# Side-chain swaps in a nanobody against a clostridial spore coat protein

The target is a spore coat protein from Clostridia, possibly a single domain of it: MSQQLSQKDLLYLTDHLDIEKQQVQMFTESANQCSDPQCKRMFQDIANMHQRHFDTLSKHISSGRMMS

The starting nanobody, numbered sequentially along its chain: QVQLVESGGGLVQAGGSLRLSCAASGRTDDLQAMGWFRQAQGKEREFVATIRLSDGSTYYTNSVKGRFTISRDDATNTVYLQMNSLKPEDTAIYYCAASYLNILEYLRREENYQYWGQGTQVTVSS

The predicted pose of the binder on its target:
């Protein structure tokens, strides 16, 4: 099985996973602090965007990790 | 706005089954998740199950794992809760809820849901 990700690339992608997860948490808590419905939805939409980024990175890591 | 209508509640003997339905109508295009909560008399409302509408991923509270299944029908904007092996402690008013948030781990918190049904009573007799 040929590898697609180096150890360096894997560490870098994993760091970005952590960043995206932190952003999801932050914006979800920000939405909960909003009393304005439009504000709350705006922060939930932003949290969803970071979750989509997390999912994309996770999928790439799973597809391209060193298989062996 | 979004309206949620639950149905399928009733009286059932312990060990029996019920299937709850929640029909969503109105501006449903942007909804990201739907779920079920329940409230027993004299207790706080608690999370039961949720489903992410984009990919069908599900999450359940521990006390219902293996007995309850949440599912959805994309064509009719309807979410179901199949409840098997029912116990007297499952007796509660069951509420359907909908959210714009798509992160399953946060969808166990009721404050993250924007729309709520009126509830349907489930009573499990011993």
């Amino acid at each position: 099985m040929s590898q697609q990700l180096s150890q360096k690339d894997l560490l870098y992608l994993t760091d970005h996973l952590d960043i995206e997860k932190q952003q999801v948490q932050m914006f979800t808590e920000s939405a909960n602090q909003c009393s304005d419905p439009q504000c709350k939805r705006m922060f939930q939409d932003i949290a969803n965007m970071h979750q989509r980024h997390f999912d994309t990175l996770s999928k790439h890591i799973s597809s391209g990790r060193m298989m062996s | 706005q979004v309206q949620l209508v639950e149905s399928g509640g009733g009286l059932v003997q312990a060990g029996g089954s019920l299937r709850l339905s929640c029909a969503a109508s109105g501006r449903t295009d942007d909804l990201q998740a739907m779920g079920w909560f329940r409230q027993a008399q004299g207790k706080e409302r608690e999370f039961v199950a949720t489903i992410r509408l984009s990919d069908g991923s599900t999450y359940y509270t521990n006390s219902v794992k293996g007995r309850f299944t949440i599912s959805r029908d994309d064509a009719t904007n309807t979410v179901y809760l199949q409840m098997n092996s029912l116990k007297p402690e499952d007796t509660a008013i069951y509420y359907c809820a909908a959210s714009y948030l798509n992160i399953l781990e946060y969808l166990r918190r009721e404050e993250n849901y924007q729309y709520w049904g009126q509830g349907t009573q489930v009573t499990v007799s011993s």

All structures and binding outcomes here are computed predictions, and none has been measured.

## Round 1: Asp30Leu and Tyr100Gln

Put simply, Asp30Leu with Tyr100Gln is predicted to make this binder stick far less tightly than the starting design. Originally, Asp30 in CDR1 forms a salt bridge with target Arg41, and Tyr100 in CDR3 rests against the same arginine. The variant has no reliable pose, perhaps because it gives up both the charge and the ring. The starting design remains the current lead.

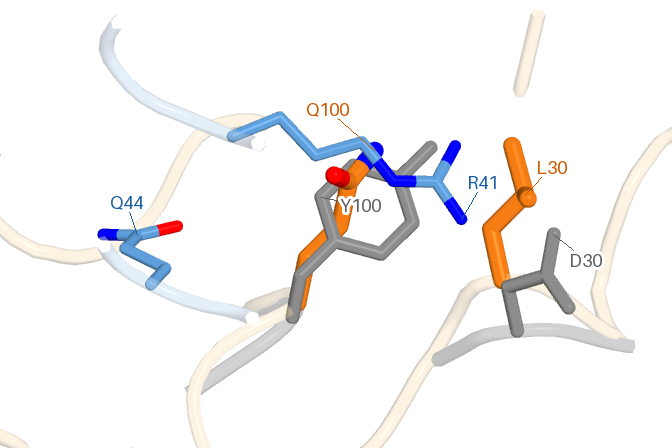
Asp30Leu and Tyr100Gln laid onto the earlier pose, with old side chains gray, new ones orange, and target Arg41 and Gln44 blue. The close-ups each come from a single predicted structure, whose polar contacts are dashed; the text counts only contacts that most of the models share.

## Round 2: Tyr100Ser and Asn102Ser

With Tyr100Ser and Asn102Ser, the modelled binder appears to bind about as tightly. Both CDR3 positions keep their backbone hydrogen bonds to target Asn48. Ser100 still touches target Arg41 and adds a backbone bond to Gln44, while Ser102 also reaches Asn48 with its side chain. Main-chain bonds need no particular side chain, which may explain the tolerance. Neither swap is kept.

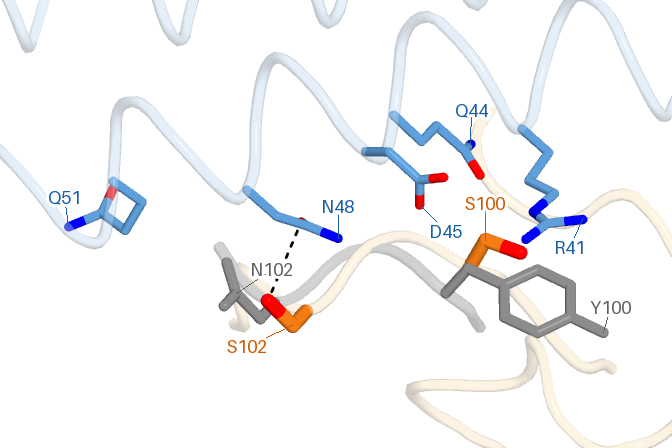
Tyr100Ser and Asn102Ser near target Arg41, Gln44 and Asn48.

## Round 3: Tyr100Leu and Leu101Val

The Tyr100Leu and Leu101Val variant's predicted affinity drops sharply. In the current lead, Tyr100 meets target Arg41 and Leu101 lies against target Gln44, but the variant cannot be placed with confidence. Since serine was tolerated at 100, losing the ring is an incomplete explanation, and the shorter, beta-branched valine may fit poorly. Both swaps are dropped.

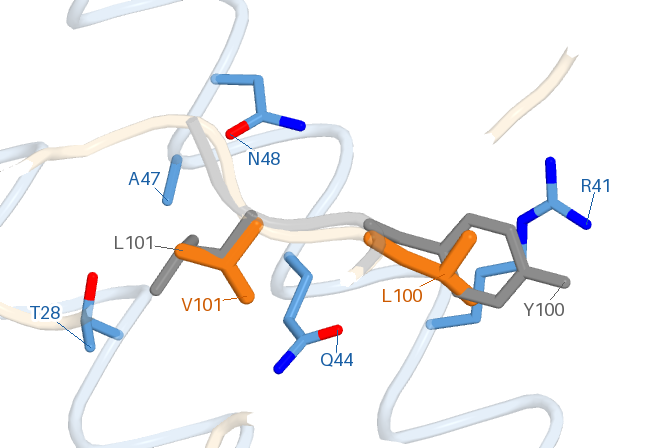
Tyr100Leu and Leu101Val laid onto the earlier pose, near target Arg41, Gln44 and Asn48.

## Round 4: Gln32Glu and Tyr100Phe

Seemingly, the variant with Gln32Glu and Tyr100Phe has higher predicted affinity than the current lead. The contacts do not show why. Phe100 keeps tyrosine's contact with target Arg41 and its backbone bond to Asn48, while Glu32 in CDR1 only grazes target Asn48, as glutamine did. Both swaps enter the current lead.

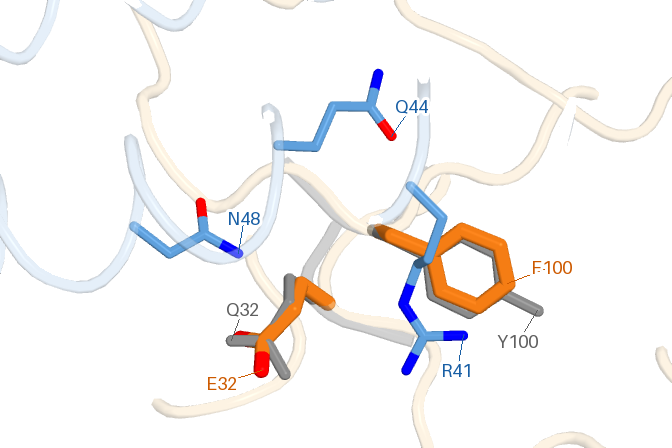
Gln32Glu and Tyr100Phe near target Arg41, Gln44 and Asn48.

## Round 5: Asp30His and Arg109Lys

Our model suggests that Asp30His with Arg109Lys hinders recognition of the target. His30 still touches target Arg41 but forms no salt bridge, and Lys109 in CDR3 loses the one arginine made with target Glu29. Backbone bonds from binder Glu111 to target Lys40 and binder Asn112 to target Gln44 also vanish. Either lost charge pair could matter, and neither swap is kept.

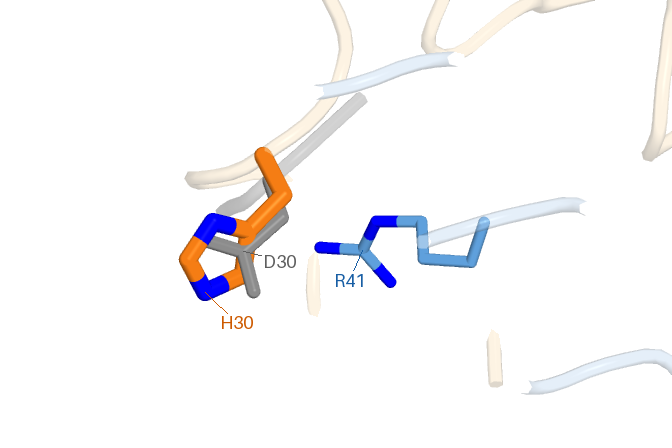
Asp30His beside target Arg41.

## Round 6: Phe100Tyr

Put simply, Phe100Tyr is expected to leave this binder sticking much as before. Either ring lies against target Arg41, with the same backbone bond to Asn48. The hydroxyl therefore seems unimportant, which points to Gln32Glu as the likelier source of the gain in round 4. Phe100 stays.

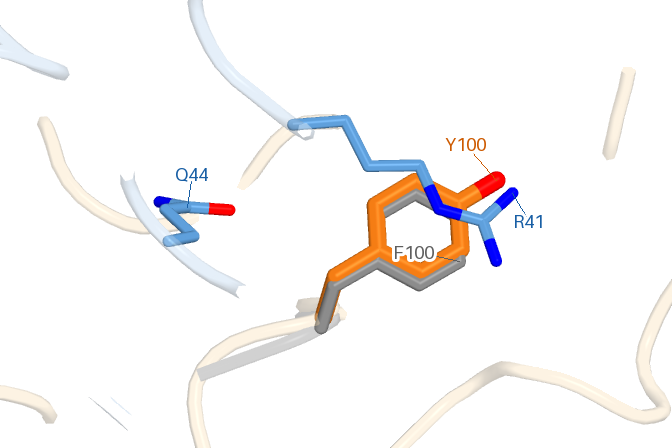
Phe100Tyr beside target Arg41 and Gln44.

## Round 7: Asn102Tyr and Tyr106Val

With Asn102Tyr and Tyr106Val, the modelled binder appears to bind less tightly. Tyr102 holds on to target Asn48, extends to Gln51 and Arg52, and hydrogen bonds to that arginine's backbone. Val106 in CDR3 keeps target Thr28 but loses Gln25. Elsewhere, binder Ile103 gains contact with target Asn48, and binder Asn112 loses its backbone bond to target Gln44. The added contacts apparently do not offset the losses, and both swaps are dropped.

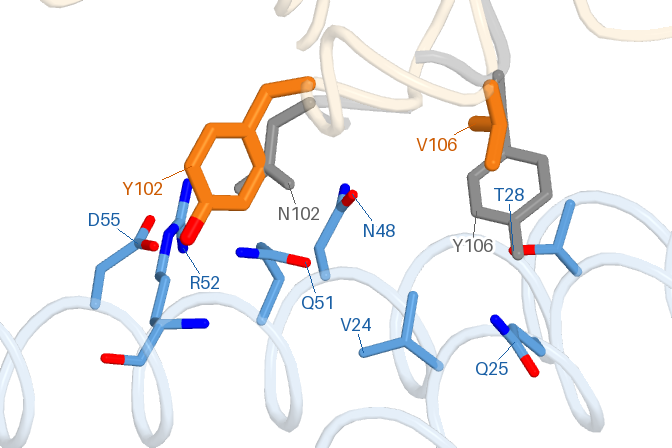
Asn102Tyr and Tyr106Val near target Gln25, Thr28, Asn48, Gln51 and Arg52.

## Round 8: Ile103Ser and Gln114Asp

The predicted affinity of the Ile103Ser and Gln114Asp variant rises. Ile103 in CDR3 lay across target Val24, Ala47 and Gln51, whereas serine touches only Gln51 and hydrogen bonds to it. Asp114, late in CDR3, hydrogen bonds to target Gln44, where Gln114 had no stable contact in the current lead.

Binder Phe100 also gains contact with target Gln44, and binder Asn102 with target Gln51, although the backbone bonds from binder Glu111 and Asn112 are lost. Pairing polar groups with the target's glutamine amides plausibly helps, but the credit cannot be divided. Both swaps are carried forward.

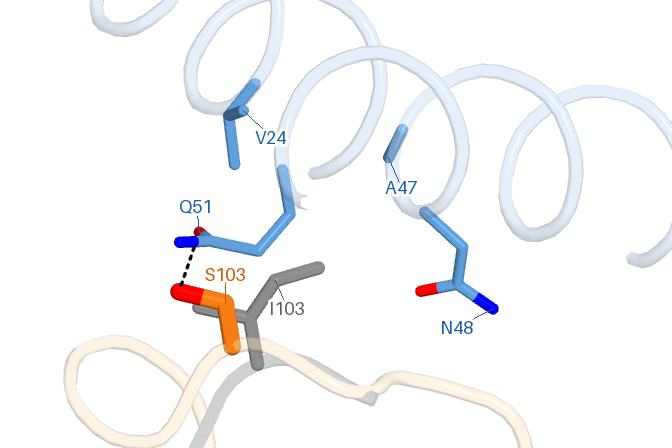
Ile103Ser near target Val24, Ala47 and Gln51.

## Round 9: Tyr106Gln

Seemingly, the Tyr106Gln variant has higher computed affinity than the current lead. Tyrosine covered target Val24, Gln25 and Thr28, while glutamine touches only Gln25. The smaller footprint does not itself explain the gain, though a long, flexible polar side chain may suit this partly polar helix face better than a ring. Gln106 joins the current lead.

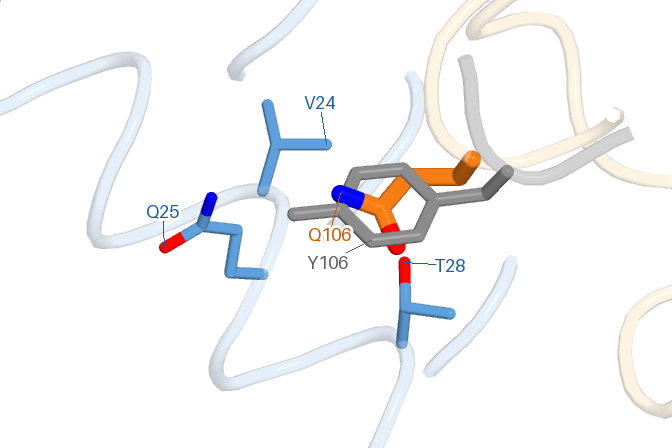
Tyr106Gln near target Val24, Gln25 and Thr28.

## Round 10: Asp30Asn and Leu101Tyr

Our model suggests that Asp30Asn with Leu101Tyr severely hinders recognition, and it yields no trustworthy pose. Asparagine has nearly aspartate's shape but lacks the charge for a salt bridge with target Arg41. Tyrosine, meanwhile, may fit poorly where leucine rests against target Gln44. Either could be responsible, and neither is kept.

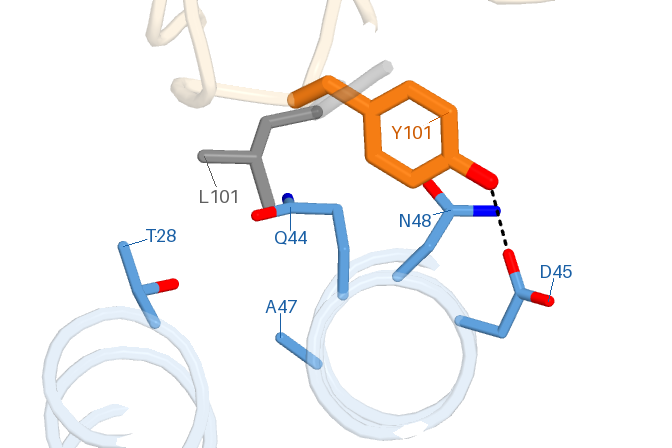
Leu101Tyr near target Thr28, Gln44 and Ala47.

## Round 11: Asp30Tyr and Ser103His

Put simply, Asp30Tyr with Ser103His is predicted to make this binder stick far less tightly. Rings replace both the carboxylate that pairs with target Arg41 and the small hydroxyl that bonds to target Gln51. The variant's placement is too uncertain to read contacts from, so lost charge and crowding are only possible causes. The current lead stands.

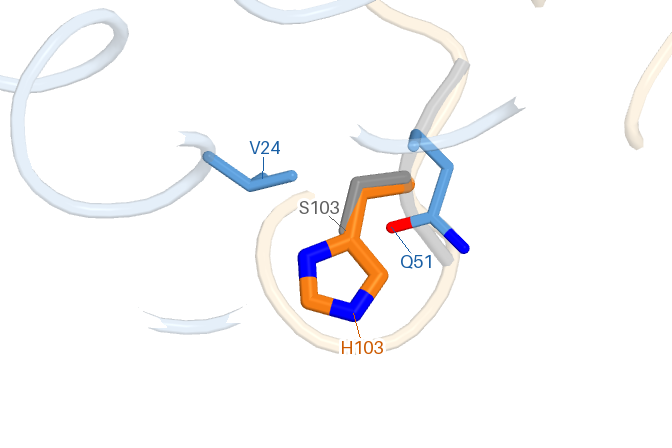
Ser103His near target Val24 and Gln51.

## Round 12: Ser103Thr and Asn112Tyr

With Ser103Thr and Asn112Tyr, the modelled binder appears to hold the target less tightly. Thr103 touches target Val24, Ala47 and Gln51, as isoleucine did, but loses serine's hydrogen bond. Tyr112 in CDR3 trades a hydrogen bond to target Asn32 for one to Glu29, and leans against target Thr28 and Asn32.

Binder Gln106 gains contact with target Thr28, while binder Glu105 loses its salt bridge to target Lys21. Broader contact seems a poor exchange for the original polar pairings, and both swaps are dropped.

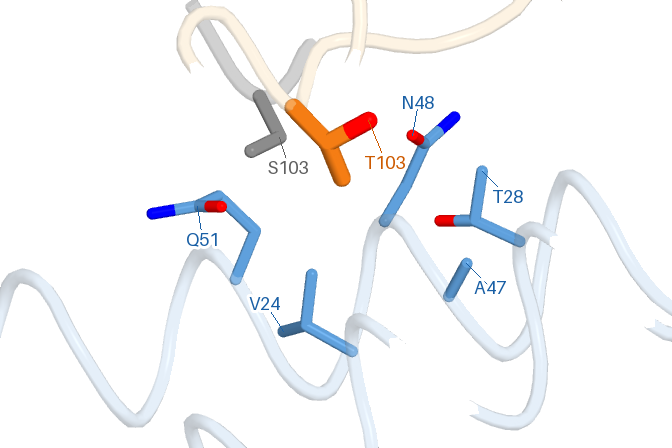
Ser103Thr near target Val24, Ala47 and Gln51.

## Round 13: Asn112Thr and Asp114Gly

The Asn112Thr and Asp114Gly variant's computed affinity falls steeply. Thr112 gives up the hydrogen bond to target Asn32 and makes a backbone bond to Gln44. Glycine has no side chain to keep aspartate's bond to target Gln44, and binder Phe100 loses touch with that residue too. New contacts from binder Gln106, Arg109 and Glu111, including a salt bridge from Arg109 to target Glu29, apparently cannot compensate. Neither swap is kept.

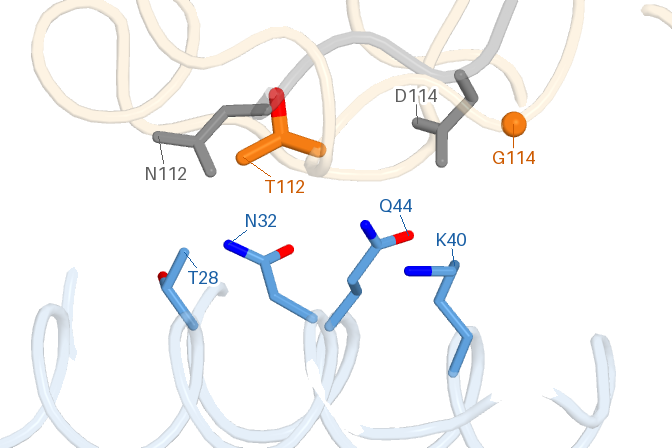
Asn112Thr and Asp114Gly near target Asn32, Lys40 and Gln44.

## Round 14: Glu32Gly and Leu101Phe

Seemingly, the variant with Glu32Gly and Leu101Phe has lower predicted affinity than the current lead. Gly32 loses glutamate's faint contact with target Asn48. Phe101 spreads beyond target Gln44 to Thr28, Ala31 and Ala47. These contacts do not explain the decline, though removing Glu32 may undo the benefit inferred earlier. Both swaps are dropped.

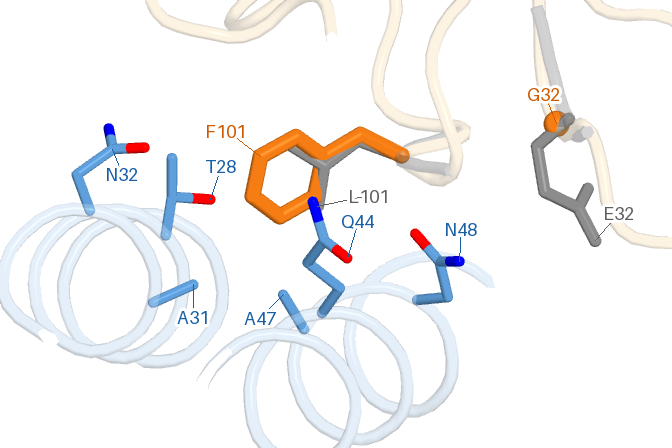
Glu32Gly and Leu101Phe near target Thr28, Ala31, Gln44, Ala47 and Asn48.

## Round 15: Gln106Asn and Asn112Lys

Our model suggests that Gln106Asn with Asn112Lys greatly hinders recognition of the target. The shorter Asn106 touches target Thr28 instead of Gln25. Lys112 loses the hydrogen bond to target Asn32, turning to Thr28 and a salt bridge with Glu29. As in rounds 12 and 13, a new link to target Glu29 does not seem to make up for what is lost. The current lead stands.

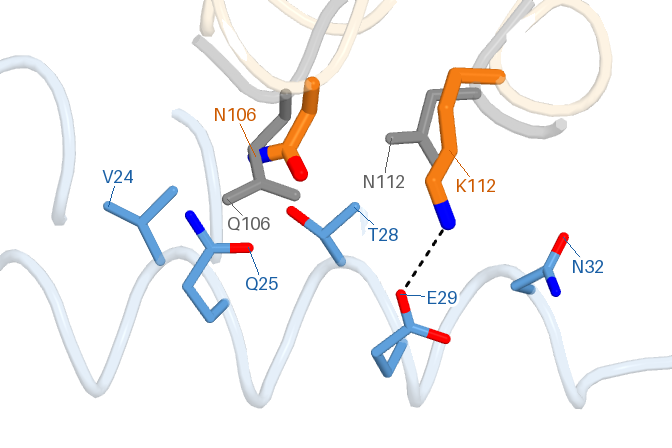
Gln106Asn and Asn112Lys near target Gln25, Thr28, Glu29 and Asn32.

## Round 16: Asp30Gly and Asn102Tyr

Put simply, Asp30Gly with Asn102Tyr is expected to make this binder stick less tightly. Gly30 only brushes target Arg41, with no salt bridge. Tyr102 keeps asparagine's contacts with target Asn48 and Gln51 and adds target Arg52. Binder Glu32 gains a salt bridge to that arginine, but the binder's own Arg52, in CDR2, loses one to target Asp55. The broken charge pairs probably outweigh the gains, and neither swap is kept.

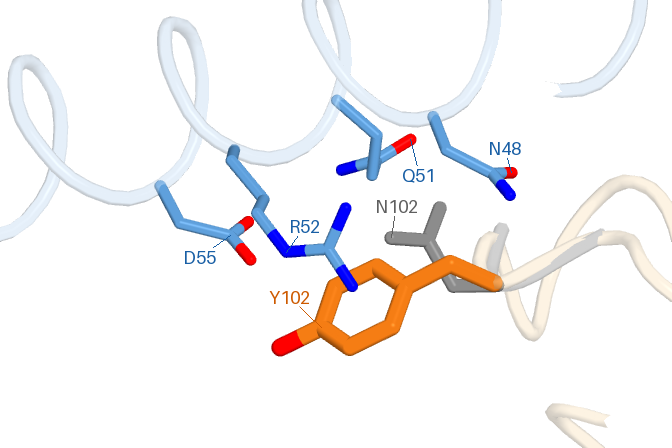
Asn102Tyr near target Asn48, Gln51, Arg52 and Asp55.

## The resulting design

The best design overall comes from round 9 and carries Gln32Glu, Tyr100Phe, Ile103Ser, Tyr106Gln and Gln114Asp. It is predicted to bind far better than the starting nanobody, with moderate confidence in its modelled interface.

Its sequence: QVQLVESGGGLVQAGGSLRLSCAASGRTDDLEAMGWFRQAQGKEREFVATIRLSDGSTYYTNSVKGRFTISRDDATNTVYLQMNSLKPEDTAIYYCAASFLNSLEQLRREENYDYWGQGTQVTVSS

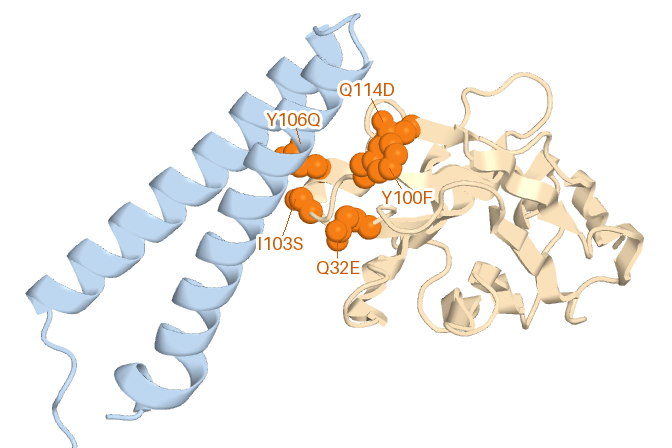
The final complex, with the target pale blue, the binder pale orange and the changed side chains as orange spheres.

## What this target wants from a binder

The predictions favor a largely polar CDR3 lying against the target's helices, supported by salt bridges: binder Asp30 with target Arg41, binder Arg52 with target Asp55, and binder Glu105 with target Lys21. Every variant lacking Asp30 fares worse, although each also carries another swap. Glu32 seems useful despite making little contact.

Binder positions 100 and 102 grip target Asn48 through the backbone and allow some variety: phenylalanine, tyrosine or serine at 100, and asparagine or serine at 102, with the serines tested only together. Between them, leucine is favored against target Gln44. Further along, the preferred side chains are neutral and polar or acidic: Ser103 for target Gln51, Gln106 for target Gln25, Asn112 for target Asn32, and Asp114 for target Gln44.

The predictions argue against removing the charge at binder position 30, replacing Asn112, or putting rings at 101 to 103, though these lessons rest on paired swaps. They also discourage adding bulk merely to touch more surface, since the only gain from a lone swap, Tyr106Gln, comes with a smaller footprint.